Q: The target is the endodeoxyribonuclease RusA from Terriglobus, or possibly one domain of it: MTAISLRVPLVPPSVNHYKLPIERRSRLGRTCLGFRVTPEGKAFKAAIAIAAKGQSIAPATQRERDKIRYYLAVTIVLGPGQRGDGDNFWKCIADGLVEAGVIHSDARVKVWHLELDDEDRTNPRTEIFASVMNGEK

The starting design is a 90-residue minibinder: QSYNIEDYIQVFFRFIGDEKQQEIGTKLLKEVFETNSLEVMEEFIEELEEGAEESEDEDEREFLLILAVILKVMLQFFKDYQEFRQEQQQ

What is the site like?

A: It centers on a helical stretch of the target from Pro39 to Ala51, where several alanines and Ile50 offer nonpolar surface among the charges of Glu40, Lys42 and Lys45. Around it lie the target's Arg7, Pro9, Leu10, Arg36, Lys53 and Glu99. All structures and changes in binding here are computed, not measured.

Q: What does Ile66→Met, in the binder's fourth helix, do?

A: Computed binding goes down. Methionine is longer and more flexible than isoleucine, but neither the start nor this variant docks reliably, so contacts offer no explanation.

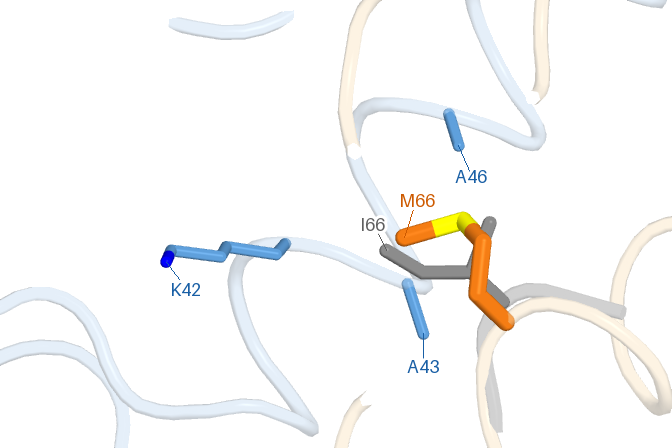
Ile66→Met near target Lys42, Ala43 and Ala46, with the old side chain gray, the new one orange and target residues blue. Only one of the repeated predictions is pictured each time, with dashes for its possible hydrogen bonds; the description keeps to bonds found in a majority of the models.

Q: And Phe15→Val, in the first helix?

A: It is predicted to be harmful. A large aromatic ring gives way to a small branched group, though the placement is again too uncertain to say what is lost.

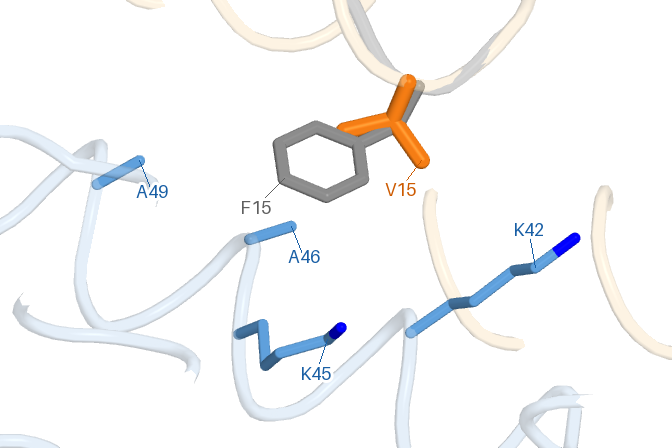
Phe15→Val near target Lys42, Lys45, Ala46 and Ala49.

Q: How about Val69→Ala, in the fourth helix?

A: This variant is inferior by the score. The smaller side chain yields no dependable pose either, and the starting design remains the current lead.

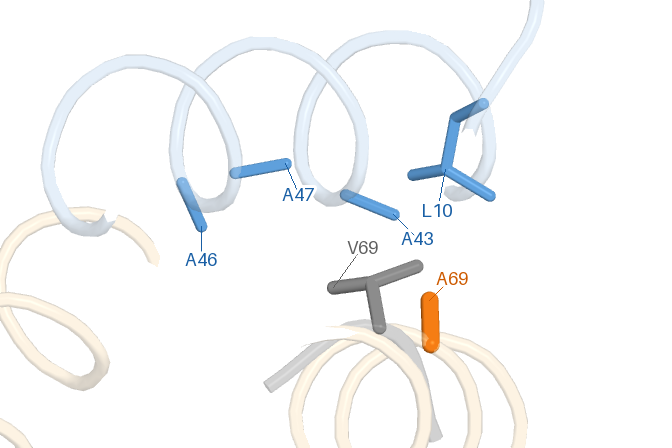
Val69→Ala near target Leu10, Ala43, Ala46 and Ala47.

Q: What about Gln10→Asp, in the first helix?

A: Computed binding goes up sharply, and the variant becomes the current lead. The model now settles on a pose, with the binder's first and fourth helices against the target. Asp10 itself makes no consistent contact, so any effect is presumably indirect, perhaps through the binder's own helix or its charge.

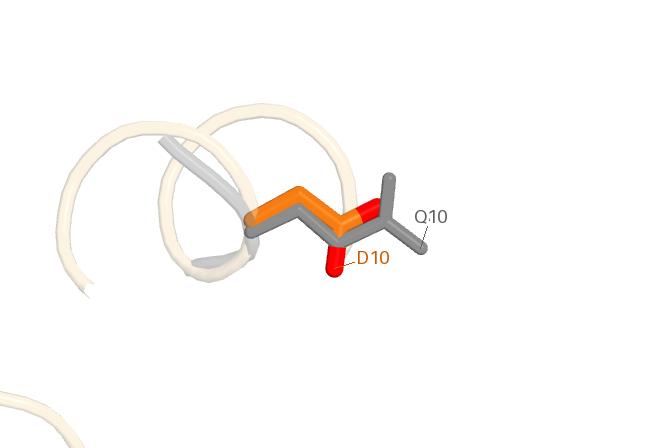
Gln10→Asp, with no target residue close enough to be drawn.

Q: How does Phe15→His with Ile66→Leu fare?

A: The pair is computed to be strongly unfavorable. In the current lead, Phe15 lies against target Lys45, Ala46 and Ala49, and Ile66 against target Lys42 and Ala43. The variant has no reliable pose. Histidine may be too polar for that patch, but leucine's different branching could also matter.

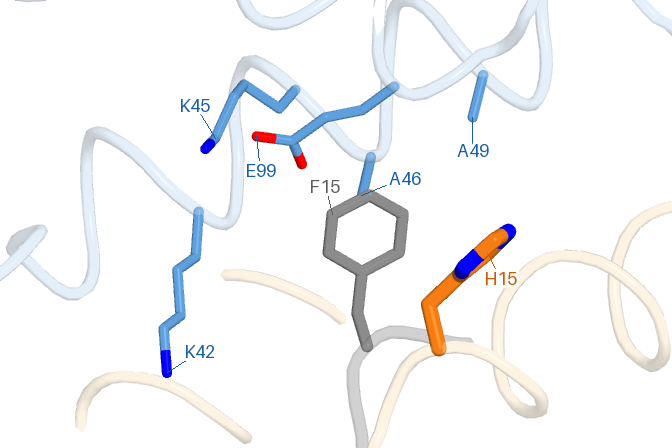
Phe15→His, laid onto the earlier pose, with target Lys45, Ala46 and Ala49.

Q: What happens with Gln1→Met, at the binder's tip, plus Glu62→Asp in the fourth helix?

A: The variant is less likely to bind, by the model. Gln1 only grazes target Lys53, whereas Met1 rests on target Ala51. Asp62 keeps the glutamate's salt bridge to target Lys42 but no longer reaches target Pro39. Elsewhere, binder Ile66 leaves target Ala43, while binder Glu58 and Lys72 pick up target Arg36 and Leu10. The lost packing may outweigh the gains, though neither edit is isolated.

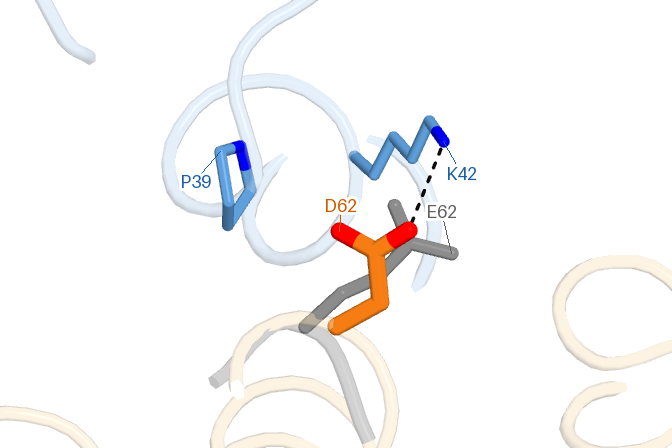
Glu62→Asp with target Pro39 and Lys42.

Q: And Phe15→Met alone?

A: Computed binding drops steeply, and the pose becomes uncertain. Methionine is hydrophobic too, so that property seems insufficient. A broad, rigid ring probably covers target Ala46, Ala49 and the hydrocarbon part of Lys45 better than a flexible chain can.

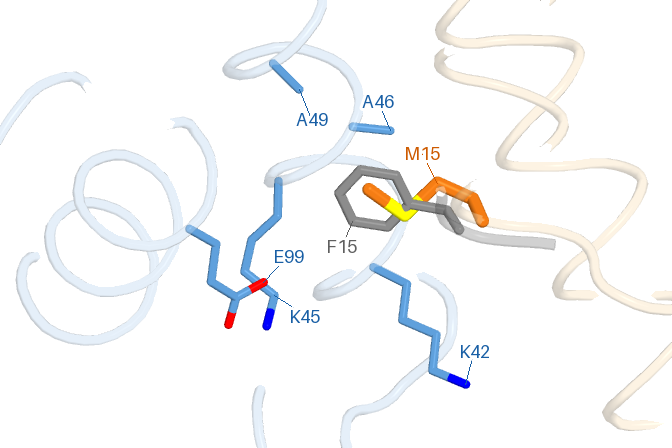
Phe15→Met with target Lys45, Ala46 and Ala49.

Q: What of Phe15→Ile together with Arg61→Lys?

A: They are predicted to be very harmful. Arg61, in the fourth helix, forms a salt bridge with target Glu40 in the current lead, and the variant has no clear docking. Lysine keeps the charge, so the missing ring is a plausible cause, but the pair cannot establish that.

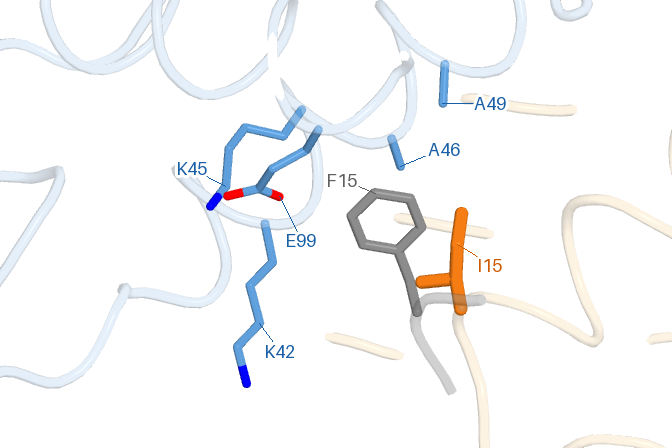
Phe15→Ile with target Lys45, Ala46 and Ala49.

Q: What do Val11→Phe and Leu65→Arg do?

A: By the score, the result is far inferior. Val11 in the first helix fits against target Ala49 and Ile50, and Leu65 in the fourth against target Pro39 and Glu40. No stable placement survives. The ring may crowd a snug spot, or arginine's charge may suit proline poorly despite the neighboring glutamate.

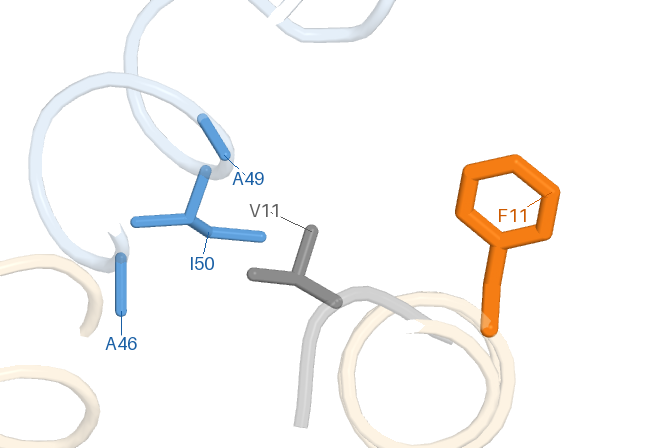
Val11→Phe, laid onto the earlier pose, with target Ala46, Ala49 and Ile50.

Q: How about Tyr8→Met with Glu62→Pro?

A: The model finds this variant much less likely to bind and cannot place it with confidence. The edits remove a first-helix ring that rests on target Ile50 and the acid that pairs with target Lys42. Proline also lacks the backbone hydrogen a helix uses, so it may distort the fourth helix.

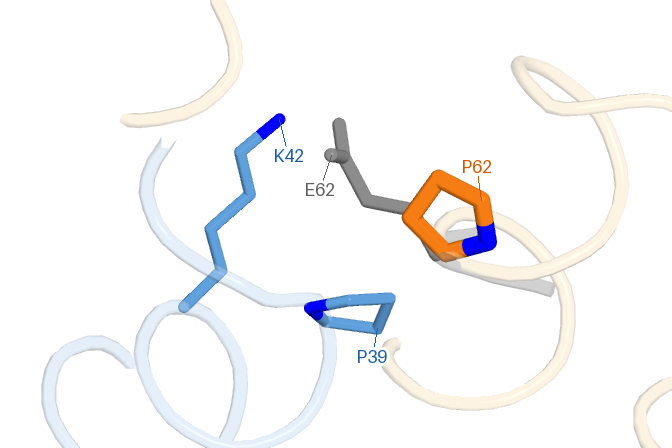
Glu62→Pro with target Pro39 and Lys42.

Q: And Lys72→Glu, in the fourth helix?

A: That edit is computed to be highly unfavorable. Lys72 only brushes target Pro9, too little to explain why the pose is lost. Reversing the charge on an already acidic binder may have wider effects.

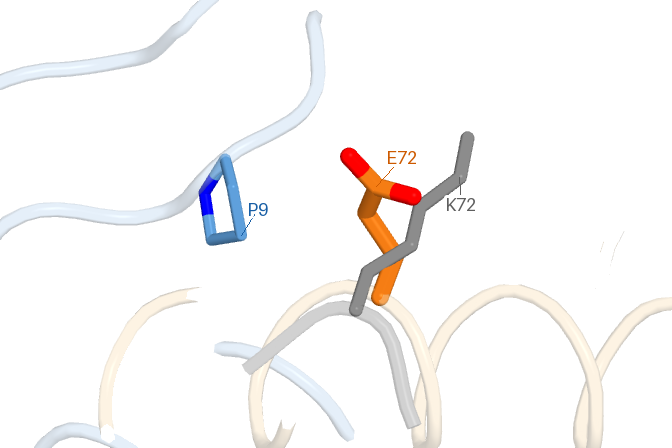
Lys72→Glu, laid onto the earlier pose, with target Pro9.

Q: What comes of Arg14→Tyr, in the first helix, with Glu62→Ala?

A: The pair is predicted to be harmless, with binding about level, and the current lead stays. Arg14 hydrogen-bonds to the backbone of target Glu99, and Tyr14 also bonds to that residue. Ala62 still touches target Pro39 but gives up Lys42, while binder Lys72 settles onto target Pro9. The salt bridge to Lys42 thus looks dispensable, unless the other changes compensate.

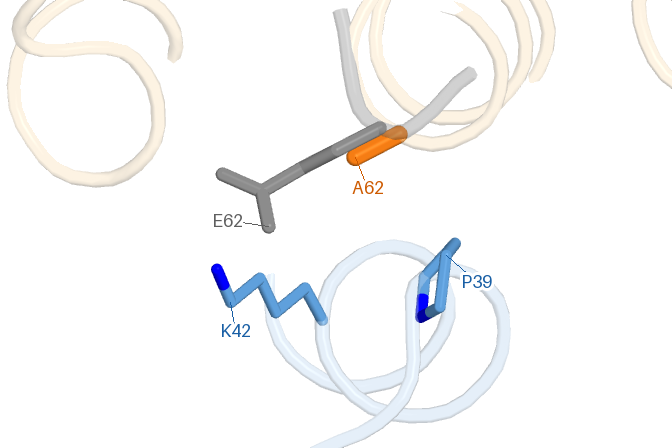
Glu62→Ala with target Pro39 and Lys42.

Q: What about Ser2→Asn, in the opening loop, with Val69→Ala?

A: Computed binding rises greatly, making this the current lead. Ser2 skims target Lys53, and Asn2 has no lasting contact. Ala69 keeps valine's contacts with target Leu10 and Ala43 but loses Ala47. Meanwhile binder Tyr3 and Ile70 gain target Ile50, and binder Phe15 gains target Lys42.

The smaller residue may let the helices sit closer. Yet Val69→Ala alone is unfavorable in the starting design, so either it depends on its background, which now includes Asp10, or Asn2 supplies the gain.

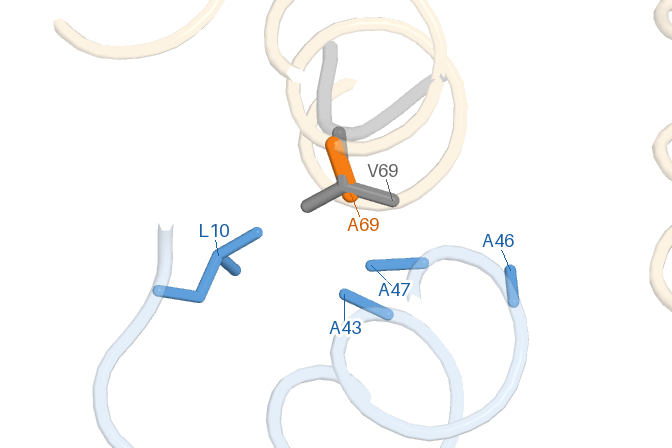
Val69→Ala with target Leu10, Ala43, Ala46 and Ala47.

Q: How do Tyr3→Phe and Lys72→Glu fare?

A: Computed binding falls a long way. In the current lead, loop residue Tyr3 lies on target Ile50 and Lys53, and Lys72 on target Pro9 and Leu10. The variant has no trustworthy pose. Since Lys72→Glu is very harmful by itself in the earlier background, this says little about the tyrosine's hydroxyl.

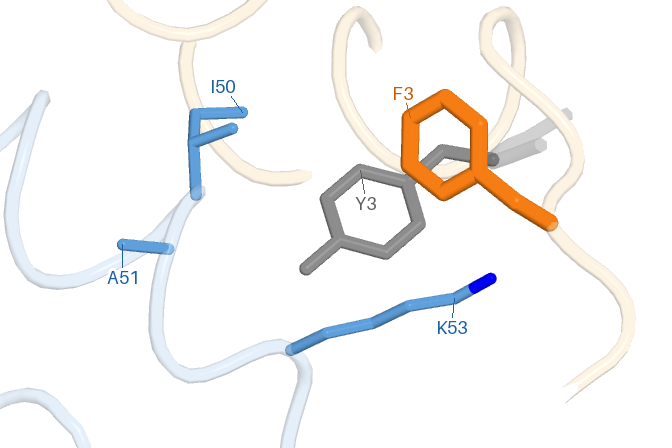
Tyr3→Phe, laid onto the earlier pose, with target Ile50, Ala51 and Lys53.

Q: And Ile66→Val with Ala68→Arg, both in the fourth helix?

A: They are predicted to be helpful, and the variant becomes the current lead. Val66 keeps target Lys42 but releases Ala43, and Arg68 lightly touches target Leu10, where alanine has no regular contact. Binder Phe15 gains a backbone hydrogen bond to target Lys42 and packing against Ala49. Binder Asp59 replaces Glu58 as a salt-bridge partner of target Arg36, and binder Ala69 leaves target Leu10. A small reseating of the binder may explain the gain, but neither edit can be credited alone.

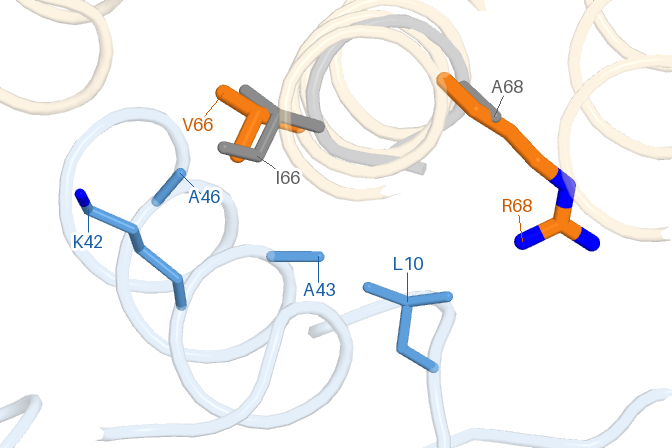
Ile66→Val and Ala68→Arg with target Leu10, Lys42, Ala43 and Ala46.

Q: What does Tyr8→Ile with Leu65→Gln do?

A: It is computed to be severely unfavorable. Tyr8 covers target Ile50 and Leu65 covers target Pro39 and Glu40, and without them the docking is uncertain. Losing the ring, adding a polar amide, or both could be responsible.

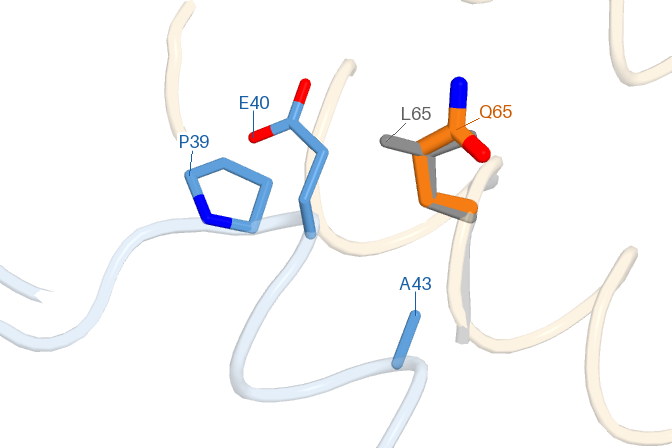
Leu65→Gln, laid onto the earlier pose, with target Pro39, Glu40 and Ala43.

Q: Which design is best overall?

A: The one carrying Ser2→Asn, Gln10→Asp, Ile66→Val, Ala68→Arg and Val69→Ala. It has a confident modelled interface and is far superior to the start by the score. Its sequence is: QNYNIEDYIDVFFRFIGDEKQQEIGTKLLKEVFETNSLEVMEEFIEELEEGAEESEDEDEREFLLVLRAILKVMLQFFKDYQEFRQEQQQ

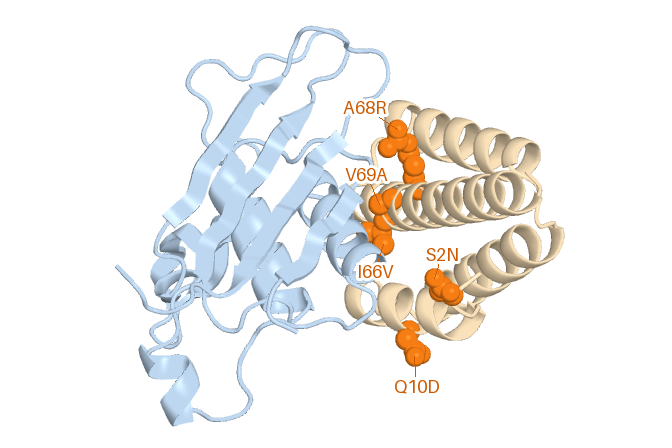
The final complex, with the target pale blue, the binder pale orange and side chains that differ from the start as orange spheres.

Q: What does this target want from a binder?

A: The predictions favor nonpolar cover for the target helix. Binder Phe15 spans target Lys42, Lys45, Ala46 and Ala49, and every variant replacing it is predicted to bind worse. Binder Tyr3, Tyr8, Val11, Ile70, Val73 and Phe77 gather around target Ile50, while binder Leu65 covers target Pro39. The compact Val66 and Ala69 are favored opposite target Lys42 and Ala43, though only in combination with other edits.

Complementary charges line the edges. Binder Asp59 and Glu62 pair with target Arg36, Glu62 also with target Lys42, binder Arg61 with target Glu40, and binder Asp80 with target Arg7, though none of these bridges is shown to be essential. Away from the contacts, Asp10 is strongly favored over glutamine.

The predictions argue most clearly against replacing Phe15 or turning Lys72, beside target Pro9 and Leu10, into glutamate. On weaker evidence from paired edits, they also disfavor losing the ring at binder position 8, bulk at 11, proline at 62 and polar side chains at 65.